Minibinder design against a ribonuclease P protein

The target was the protein component of ribonuclease P, the enzyme that trims precursor tRNAs, from Gammaproteobacteria. Its site comprised an exposed sheet edge, a neighbouring hydrophobic surface, and helices and loops rich in lysine and arginine.

Target sequence: MPTKNKNNSLVECASLKKKNRLLDKKKFDSVFQSPSKTSDKYFTLLFCKNNKSYSRLGLVISKKKCKLAVNRNKIKRIIRESFRTNKNSLNGYDVVVLNKHTTYNGDSSMLRKSLKNHWQKIQG

Starting minibinder, 91 residues: MEFFDNFSPAQRKKAKKILKKYAELILNASPKEEGGEFVFEIDLSDLDALDFDDEDDDLGVKLLAFLLFARFAFGSGNAKEMIEDILERLD

Structure prediction before any mutation:
């Protein structure tokens, strides 16, 4: 019956759009709620809870204030090693680390101390 | 997505520029596996407008966080769809 099929198709379309709207809103709300932030002289860390039994790390390294890849790679390595050492206590969090220009002139022990203090603030 | 509806024209222009510039970089980044960690690295050449030493640049930080956390939560394909929808709303 053409009218019945047309009406069923419209109902299914409307139902799919409503479902997609709800899923998009849930996705948006779960991501765009402001992440928590901790910041100091060297780093800004953004973090939020996830629904996992593990942690994830994102790195945002400014190229503009340091052209030499070796210096950027040193900062990345320090962050990754610090995260690896602390990742079991960070389970359930997604974390993004953004470096500040001061990290390129920072002593490695000071950078590691800064990151450790940040990890402790995330854990609570 | 009422957050973007409250943007001034200047904020909409800045948001559109940041999303267009950095979305593809973040969505296409391959994670590095090192000791079983999920890590990806982003080199941002034009972050002068996003001074991470200045807490007043909250919009840029929020947008980068959105891109990264969308990639974490939904993977590249679904995050791309969300970002394209946001870009259309900012037009």
């Amino acid at each position: 019956m053409p009218t019945k099929n047309k009406n069923n198709s419209l109902v299914e379309c409307a139902s799919l759009k409503k479902k997609n709207r709800l899923l998009d809103k849930k996705k948006f709300d779960s991501v765009f709620q402001s992440p928590s932030k901790t910041s100091d002289k060297y780093f800004t860390l953004l973090f939020c809870k996830n629904n996992k039994s593990y942690s994830r790390l994102g790195l945002v390294i400014s190229k503009k204030k340091c052209k030499l890849a070796v210096n950027r790679n040193k900062i990345k390595r320090i962050i990754r090693e610090s995260f690896r050492t602390n990742k079991n206590s960070l389970n359930g969090y997604d974390v993004v680390v953004l470096n500040k220009h001061t990290t390129y002139n920072g002593d490695s022990s000071m950078l590691r101390k800064s990151l450790k203090n940040h990890w402790q603030k995330i854990q609570g | 997505m009422e957050f973007f509806d409250n943007f001034s024209p200047a904020q909409r222009k800045k948001a559109k520029k940041i999303l267009k510039k950095y979305a593809e970089l973040i969505l296409n980044a391959s994670p590095k596996e090192e000791g079983g960690e999920f890590v990806f690295e982003i080199d941002l050449s034009d972050l002068d407008a996003l001074d991470f030493d200045d807490e007043d640049d909250d919009l840029g930080v929020k947008l980068l966080a959105f891109l990264l956390f969308a990639r974490f939560a939904f993977g590249s394909g679904n995050a791309k769809e969300m970002i394209e929808d946001i870009l259309e709303r900012l037009d």

All structures and binding effects here came from a predictive model, so they are plausible estimates rather than measurements. Each variant was made by swapping binder residues in the running best, initially the starting design.

1. The binder with E41K+D43R was predicted to fall far short of the running best. Binder Glu41 had formed salt bridges with target Lys76 and Arg80, and binder Asp43 with target Lys76. With both charges reversed, the binder could not be placed reliably, probably because this basic patch repelled it.

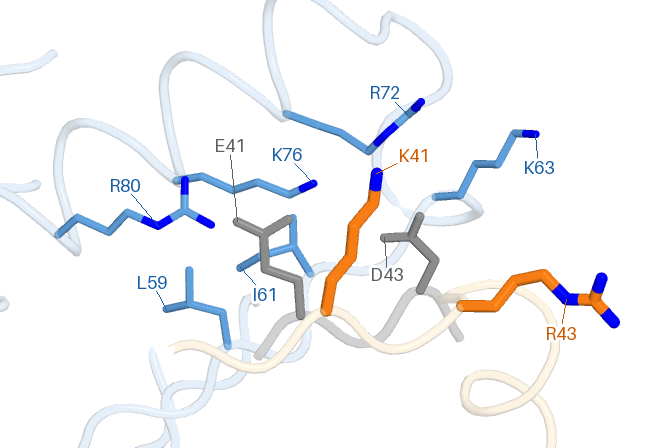
E41K+D43R near target Arg72, Lys76 and Arg80, with old side chains in gray, new ones in orange and target residues in blue. Throughout, dashed lines are the polar contacts of just the one model drawn; the text goes by what most predictions agree on, which may be fewer bonds.

2. Following E37D+E41K+F72I+F74M, the complex showed impaired predicted binding. Binder Asp37 gained a salt bridge with target Lys87, but binder Lys41 set a positive charge beside target Lys76. F72I lost contact with target Asp94 and a backbone hydrogen bond to Arg56, while F74M traded target Lys27 and Val31 for Asp24. Repulsion, lost aromatic packing or both could have been responsible.

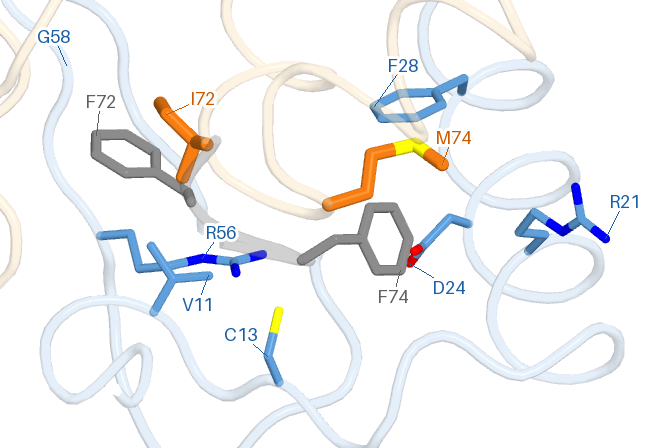
F72I+F74M with target Asp24, Phe28 and Arg56.

3. The modelled interaction of the L44D+F72N variant lost strength against the running best. Binder Leu44 had rested on target Val60, and binder Phe72 on target Arg56 and Asp94. Their polar replacements only grazed the target, suggesting that one or both positions needed hydrophobic bulk.

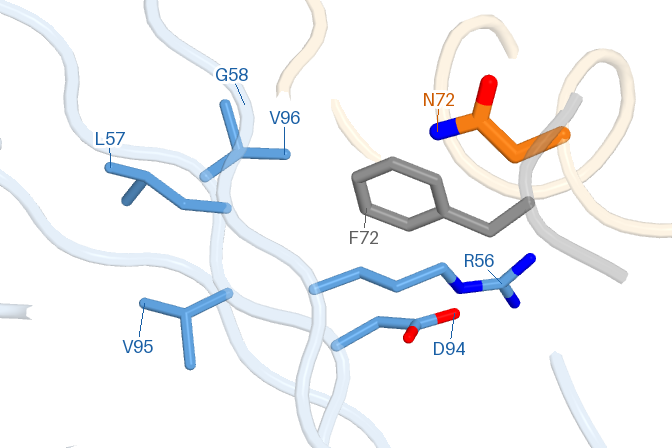
F72N with target Arg56, Asp94 and Val96.

4. The E37N+D43E variant's affinity was estimated to be higher than that of the running best. Binder Asn37 stayed against target Lys87, added Phe83 and hydrogen-bonded to the Ser55 backbone. Binder Glu43 kept the salt bridge with target Lys76 and also paired with Arg72, plausibly through its longer reach. Both swaps were carried forward, their separate contributions unknown.

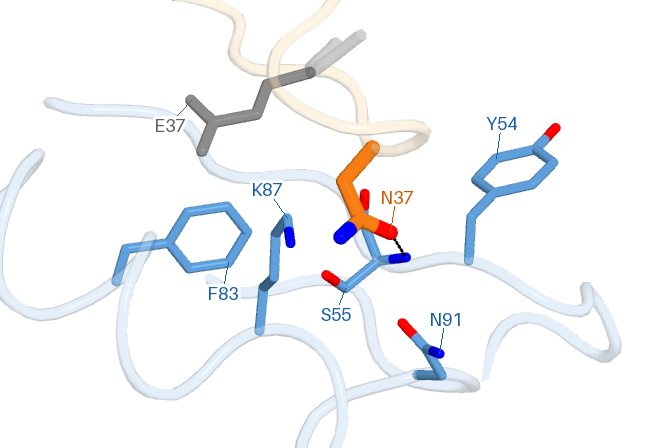
E37N with target Ser55, Phe83 and Lys87, the old binder laid onto the new pose.

5. The binder bearing F69L underperformed the running best in the prediction. Binder Phe69, on the second helix, had nestled among target Pro35, Leu46, Phe47, Cys48, Asp94 and Val96. Leucine reached only Asp94 and Val96 and was apparently too small for this largely hydrophobic pocket.

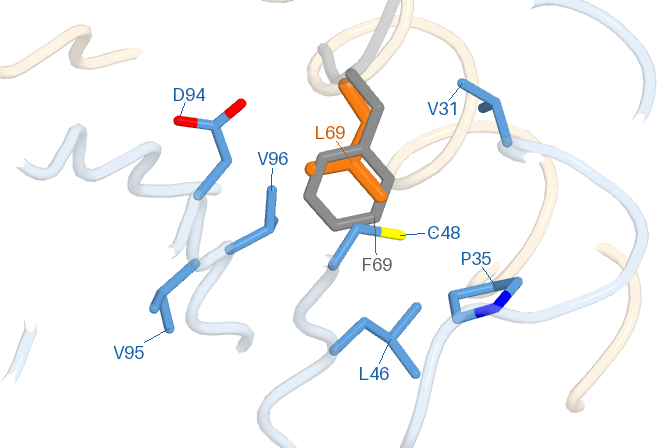
F69L with target Pro35, Leu46, Cys48, Asp94 and Val96.

6. The binder with E81D was expected to bind about as avidly as the running best. Neither acid at this third-helix position made lasting contact with the target, so shortening it probably mattered little. The swap was not kept.

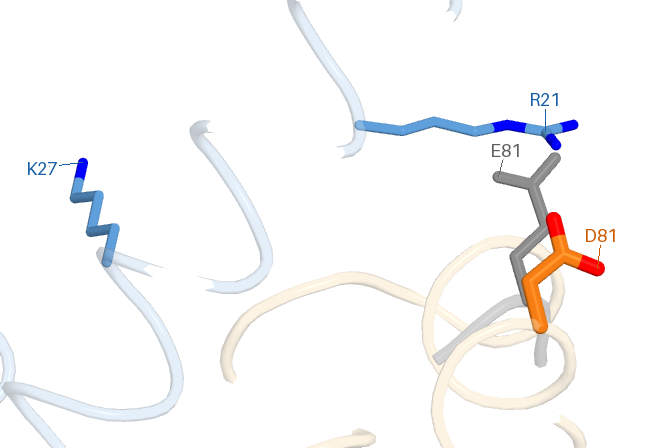
E81D with target Arg21 and Lys27.

7. The binder with D53E was predicted to roughly match the running best. In a binder loop, Asp53 had touched target Lys100 and His101 and hydrogen-bonded to the latter's backbone. Glutamate left Lys100 but still lay against His101 and bonded to it, seemingly an even exchange. Aspartate stayed.

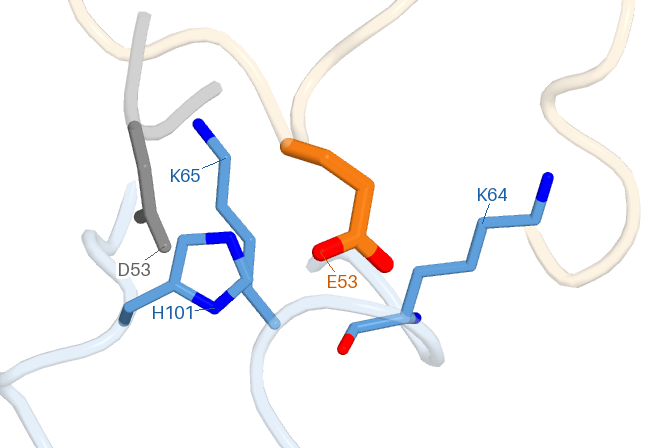
D53E with target Lys64, Lys65 and His101, the old binder laid onto the new pose.

8. Following F3L+F66I, the complex showed weaker computed binding. Both new side chains still met target Phe32, but binder Ile66 lacked the old ring's contact with target Phe28. Aliphatic groups may have fitted this aromatic patch less well, though neither swap was tested alone.

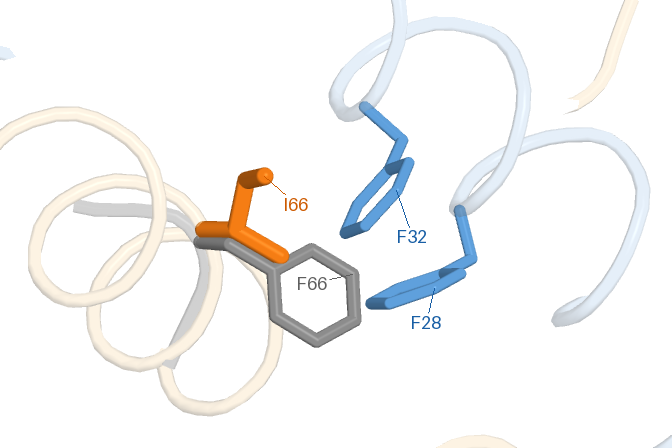
F66I with target Phe28 and Phe32, the old binder laid onto the new pose.

9. The modelled interaction of the F3Y variant gained strength over the running best. Binder Tyr3, in the N-terminal loop, remained on target Phe32 and extended to Gln33, while binder Lys62 and Leu63 also settled against target Phe32. Tyrosine plausibly suited the spot by preserving the ring and offering a polar tip to a polar neighbour. The swap was carried forward.

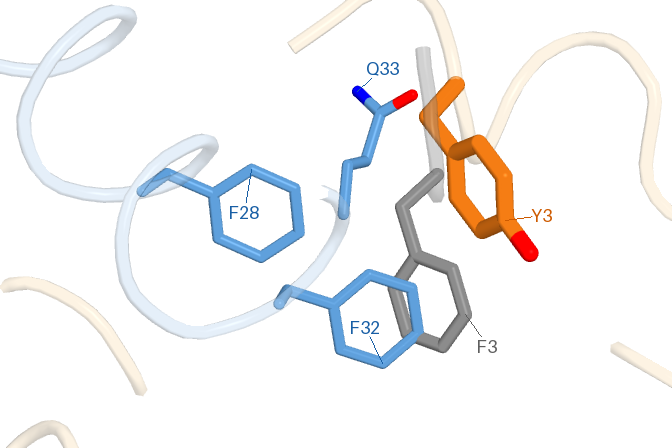
F3Y with target Phe28, Phe32 and Gln33.

10. The F38Q+F40Y+L64I+D85E variant's affinity was estimated to exceed that of the running best. On the binder's second strand, Gln38 extended its backbone pairing from target Leu57 to include Ser55, though it no longer leaned on Arg56. Binder Tyr40 kept the existing backbone bonds. Binder Ile64 sat against target Val60 and Leu98, which leucine had only brushed. D85E replaced a like-charge approach to target Asp24 with a salt bridge to Arg21. All four swaps were carried forward, and none could be credited alone.

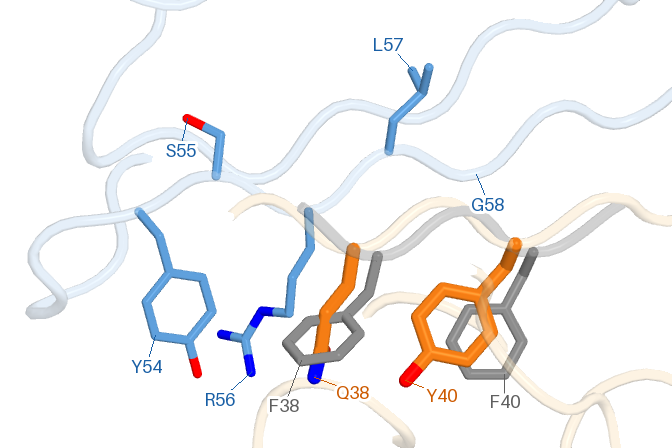
F38Q+F40Y with target Ser55, Arg56 and Leu57.

11. The binder bearing S45E+D58E was predicted to perform much like the running best. Binder Glu45, in a loop, gained a salt bridge with target Lys63, whereas D58E gave one up with target Lys37. Gain and loss may have cancelled, and neither swap was kept.

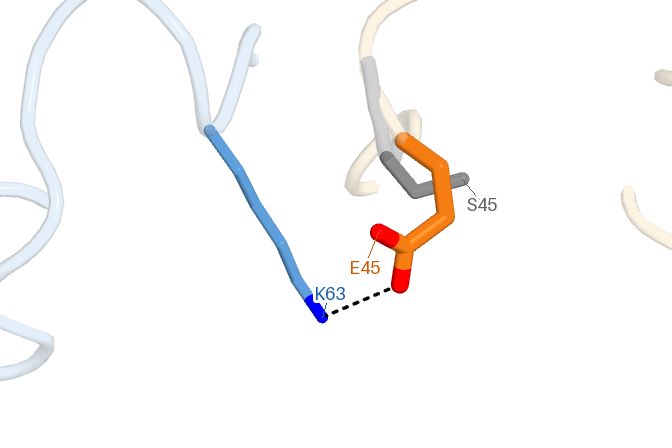
S45E with target Lys63.

12. The binder with Y40E+D46I+L68Y+A70M was expected to bind far less avidly than the running best. Y40E lost backbone pairing with target Leu57 and Leu59, and D46I lost its hold on target Lys64. Binder Tyr68 reached the backbone of target Leu59, and binder Met70 added target Val31, but the binder shifted position. These added contacts apparently could not offset the disrupted strand and loop.

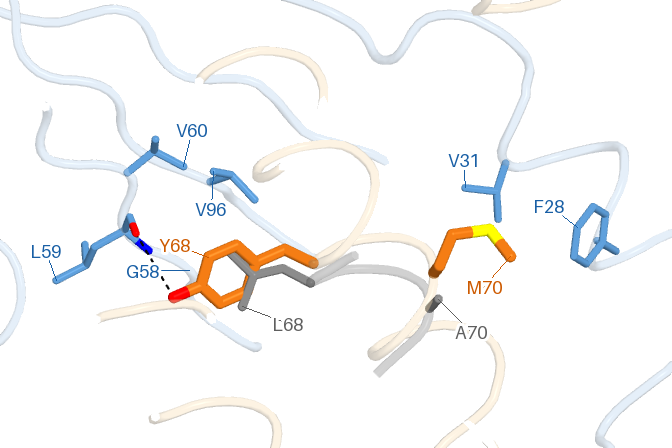
L68Y+A70M with target Phe28, Val31, Leu59 and Val96.

13. The binder with I86W roughly matched the running best in the prediction. Binder Ile86, on the third helix, had touched target Phe28. Tryptophan also reached target Phe32 and hydrogen-bonded to Asp29, while binder Phe74 lost target Val31. The contacts did not clearly explain the lack of benefit, and isoleucine stayed.

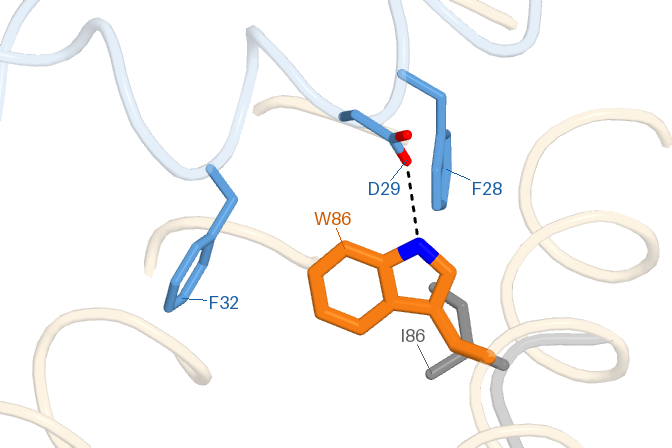
I86W with target Phe28, Asp29 and Phe32.

14. Following F7D+K62L+F69Y+F74H, the complex showed severely impaired predicted binding. Binder His74 abandoned target Lys27, Phe28 and Val31, F7D removed a faint contact with target Phe32, and K62L moved from that residue to target Pro35. Binder Tyr69 hydrogen-bonded to the backbone of target Leu46, Phe47 and Asp94, yet the pose shifted. Making three phenylalanine positions more polar may have undermined hydrophobic packing.

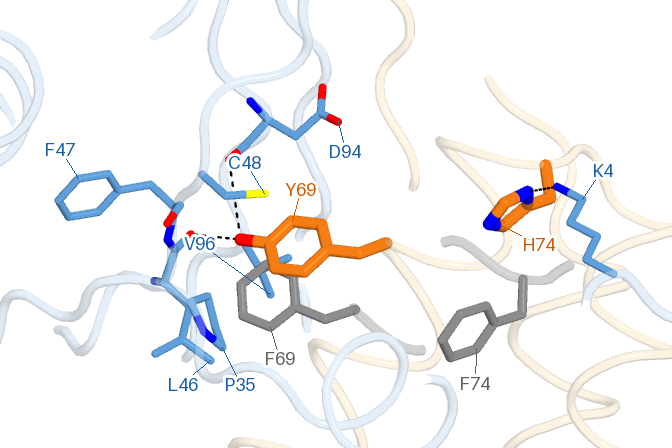
F69Y+F74H with target Pro35, Leu46, Phe47 and Asp94.

15. The modelled interaction of the I42A variant lost strength against the running best. Binder Ala42 kept the backbone hydrogen bonds to target Leu59 and Ile61 but no longer reached Val60. Bonds to target Ser55 and Lys64, near either end of the paired strand, also disappeared. The strand therefore seemed to need side-chain packing as well as backbone pairing.

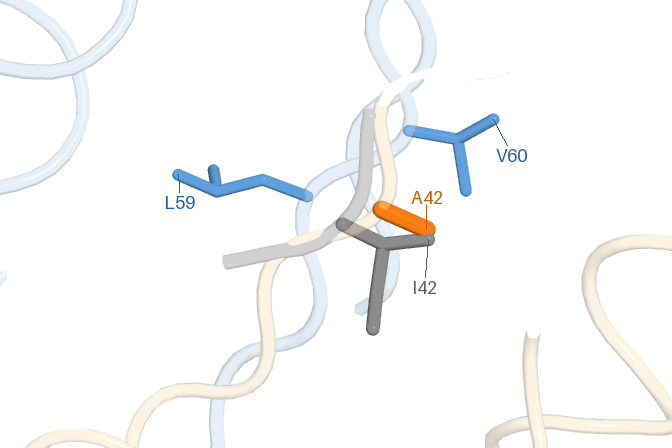
I42A with target Leu59 and Val60.

16. The F7M+F52P+A79M+R89E variant's affinity was estimated to be lower than that of the running best. Binder Phe52 had covered target Val60, Ser62 and Leu98, whereas proline lay against Thr44 and Lys100. Neither methionine made steady contact. R89E replaced a like-charge approach to target Arg21 with a salt bridge to Lys25. Losing the ring at binder position 52 may have outweighed that gain, though it was not tested alone.

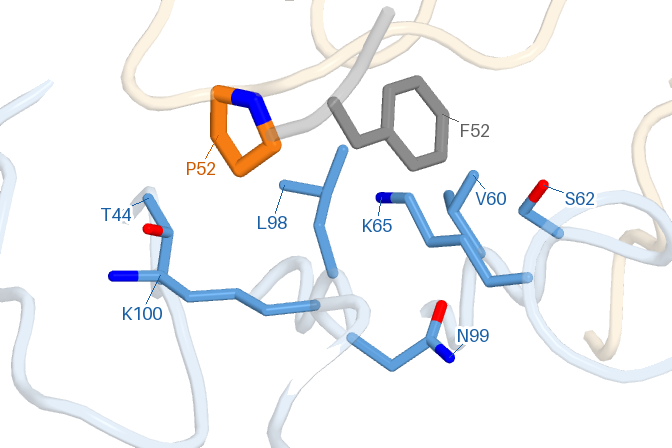
F52P with target Thr44, Val60, Leu98 and Lys100.

17. The binder bearing L50H+I64Y+A70V+F72A was predicted to perform far below the running best. Binder Ile64 had contacted target Val60 and Leu98, binder Ala70 target Phe28, and binder Phe72 target Arg56 and Asp94, while binder Leu50 had only skimmed target Lys64. No reliable arrangement emerged, so crowding from I64Y+A70V and a gap left by F72A remained conjectures.

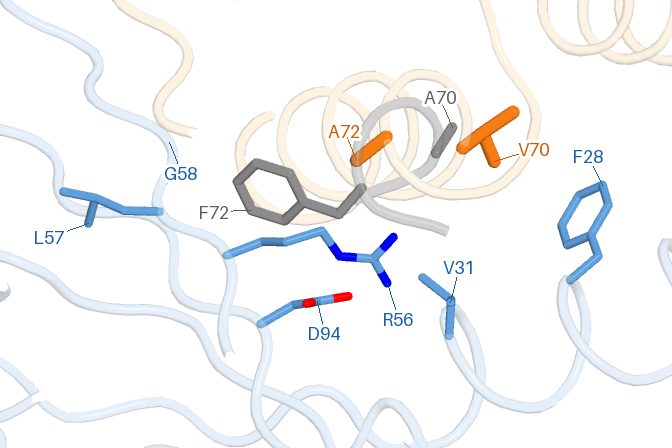
F72A+A70V with target Phe28, Val31, Arg56 and Asp94.

The overall best was variant 10, which carried F3Y+E37N+F38Q+F40Y+D43E+L64I+D85E and was predicted to bind far better than the start.

Final sequence: MEYFDNFSPAQRKKAKKILKKYAELILNASPKEEGGNQVYEIELSDLDALDFDDEDDDLGVKLIAFLLFARFAFGSGNAKEMIEEILERLD

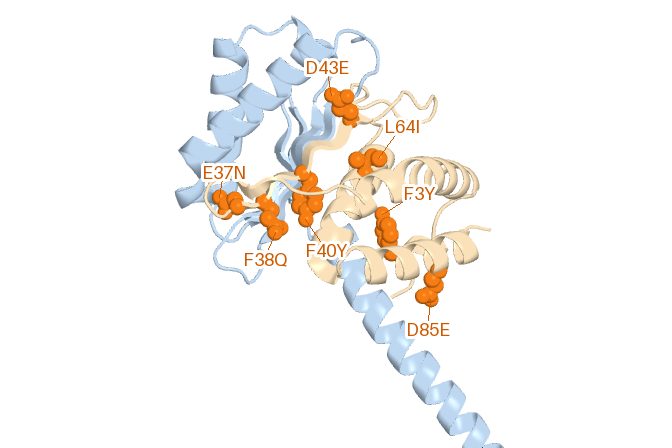
The final complex, with the target pale blue, the binder pale orange and side chains that differ from the start as orange spheres.

The predictions favored a binder whose strand, at positions 38 to 44, paired with the target's backbone from Ser55 to Lys63. Along it, they preferred sizeable hydrophobic side chains at binder positions 42 and 44, over target Val60, and acids at binder positions 41 and 43, facing target Arg72, Lys76 and Arg80. Binder Asn37 and Glu43 were favored as a pair, and Gln38, Tyr40, Ile64 and Glu85 as a group.

Beside the strand, the predictions favored aromatic packing, most directly from binder Phe69 in the pocket around target Leu46 and Val96, and from binder Tyr3 on target Phe32 and Gln33. Combined swaps also suggested keeping phenylalanine at binder positions 52, 66, 72 and 74, whereas positions 53, 81 and 86 tolerated the swaps tried. The changes to avoid, according to the predictions, were positive charges opposite the basic patch, disruption of the paired strand, and smaller or more polar side chains at the central hydrophobic contacts.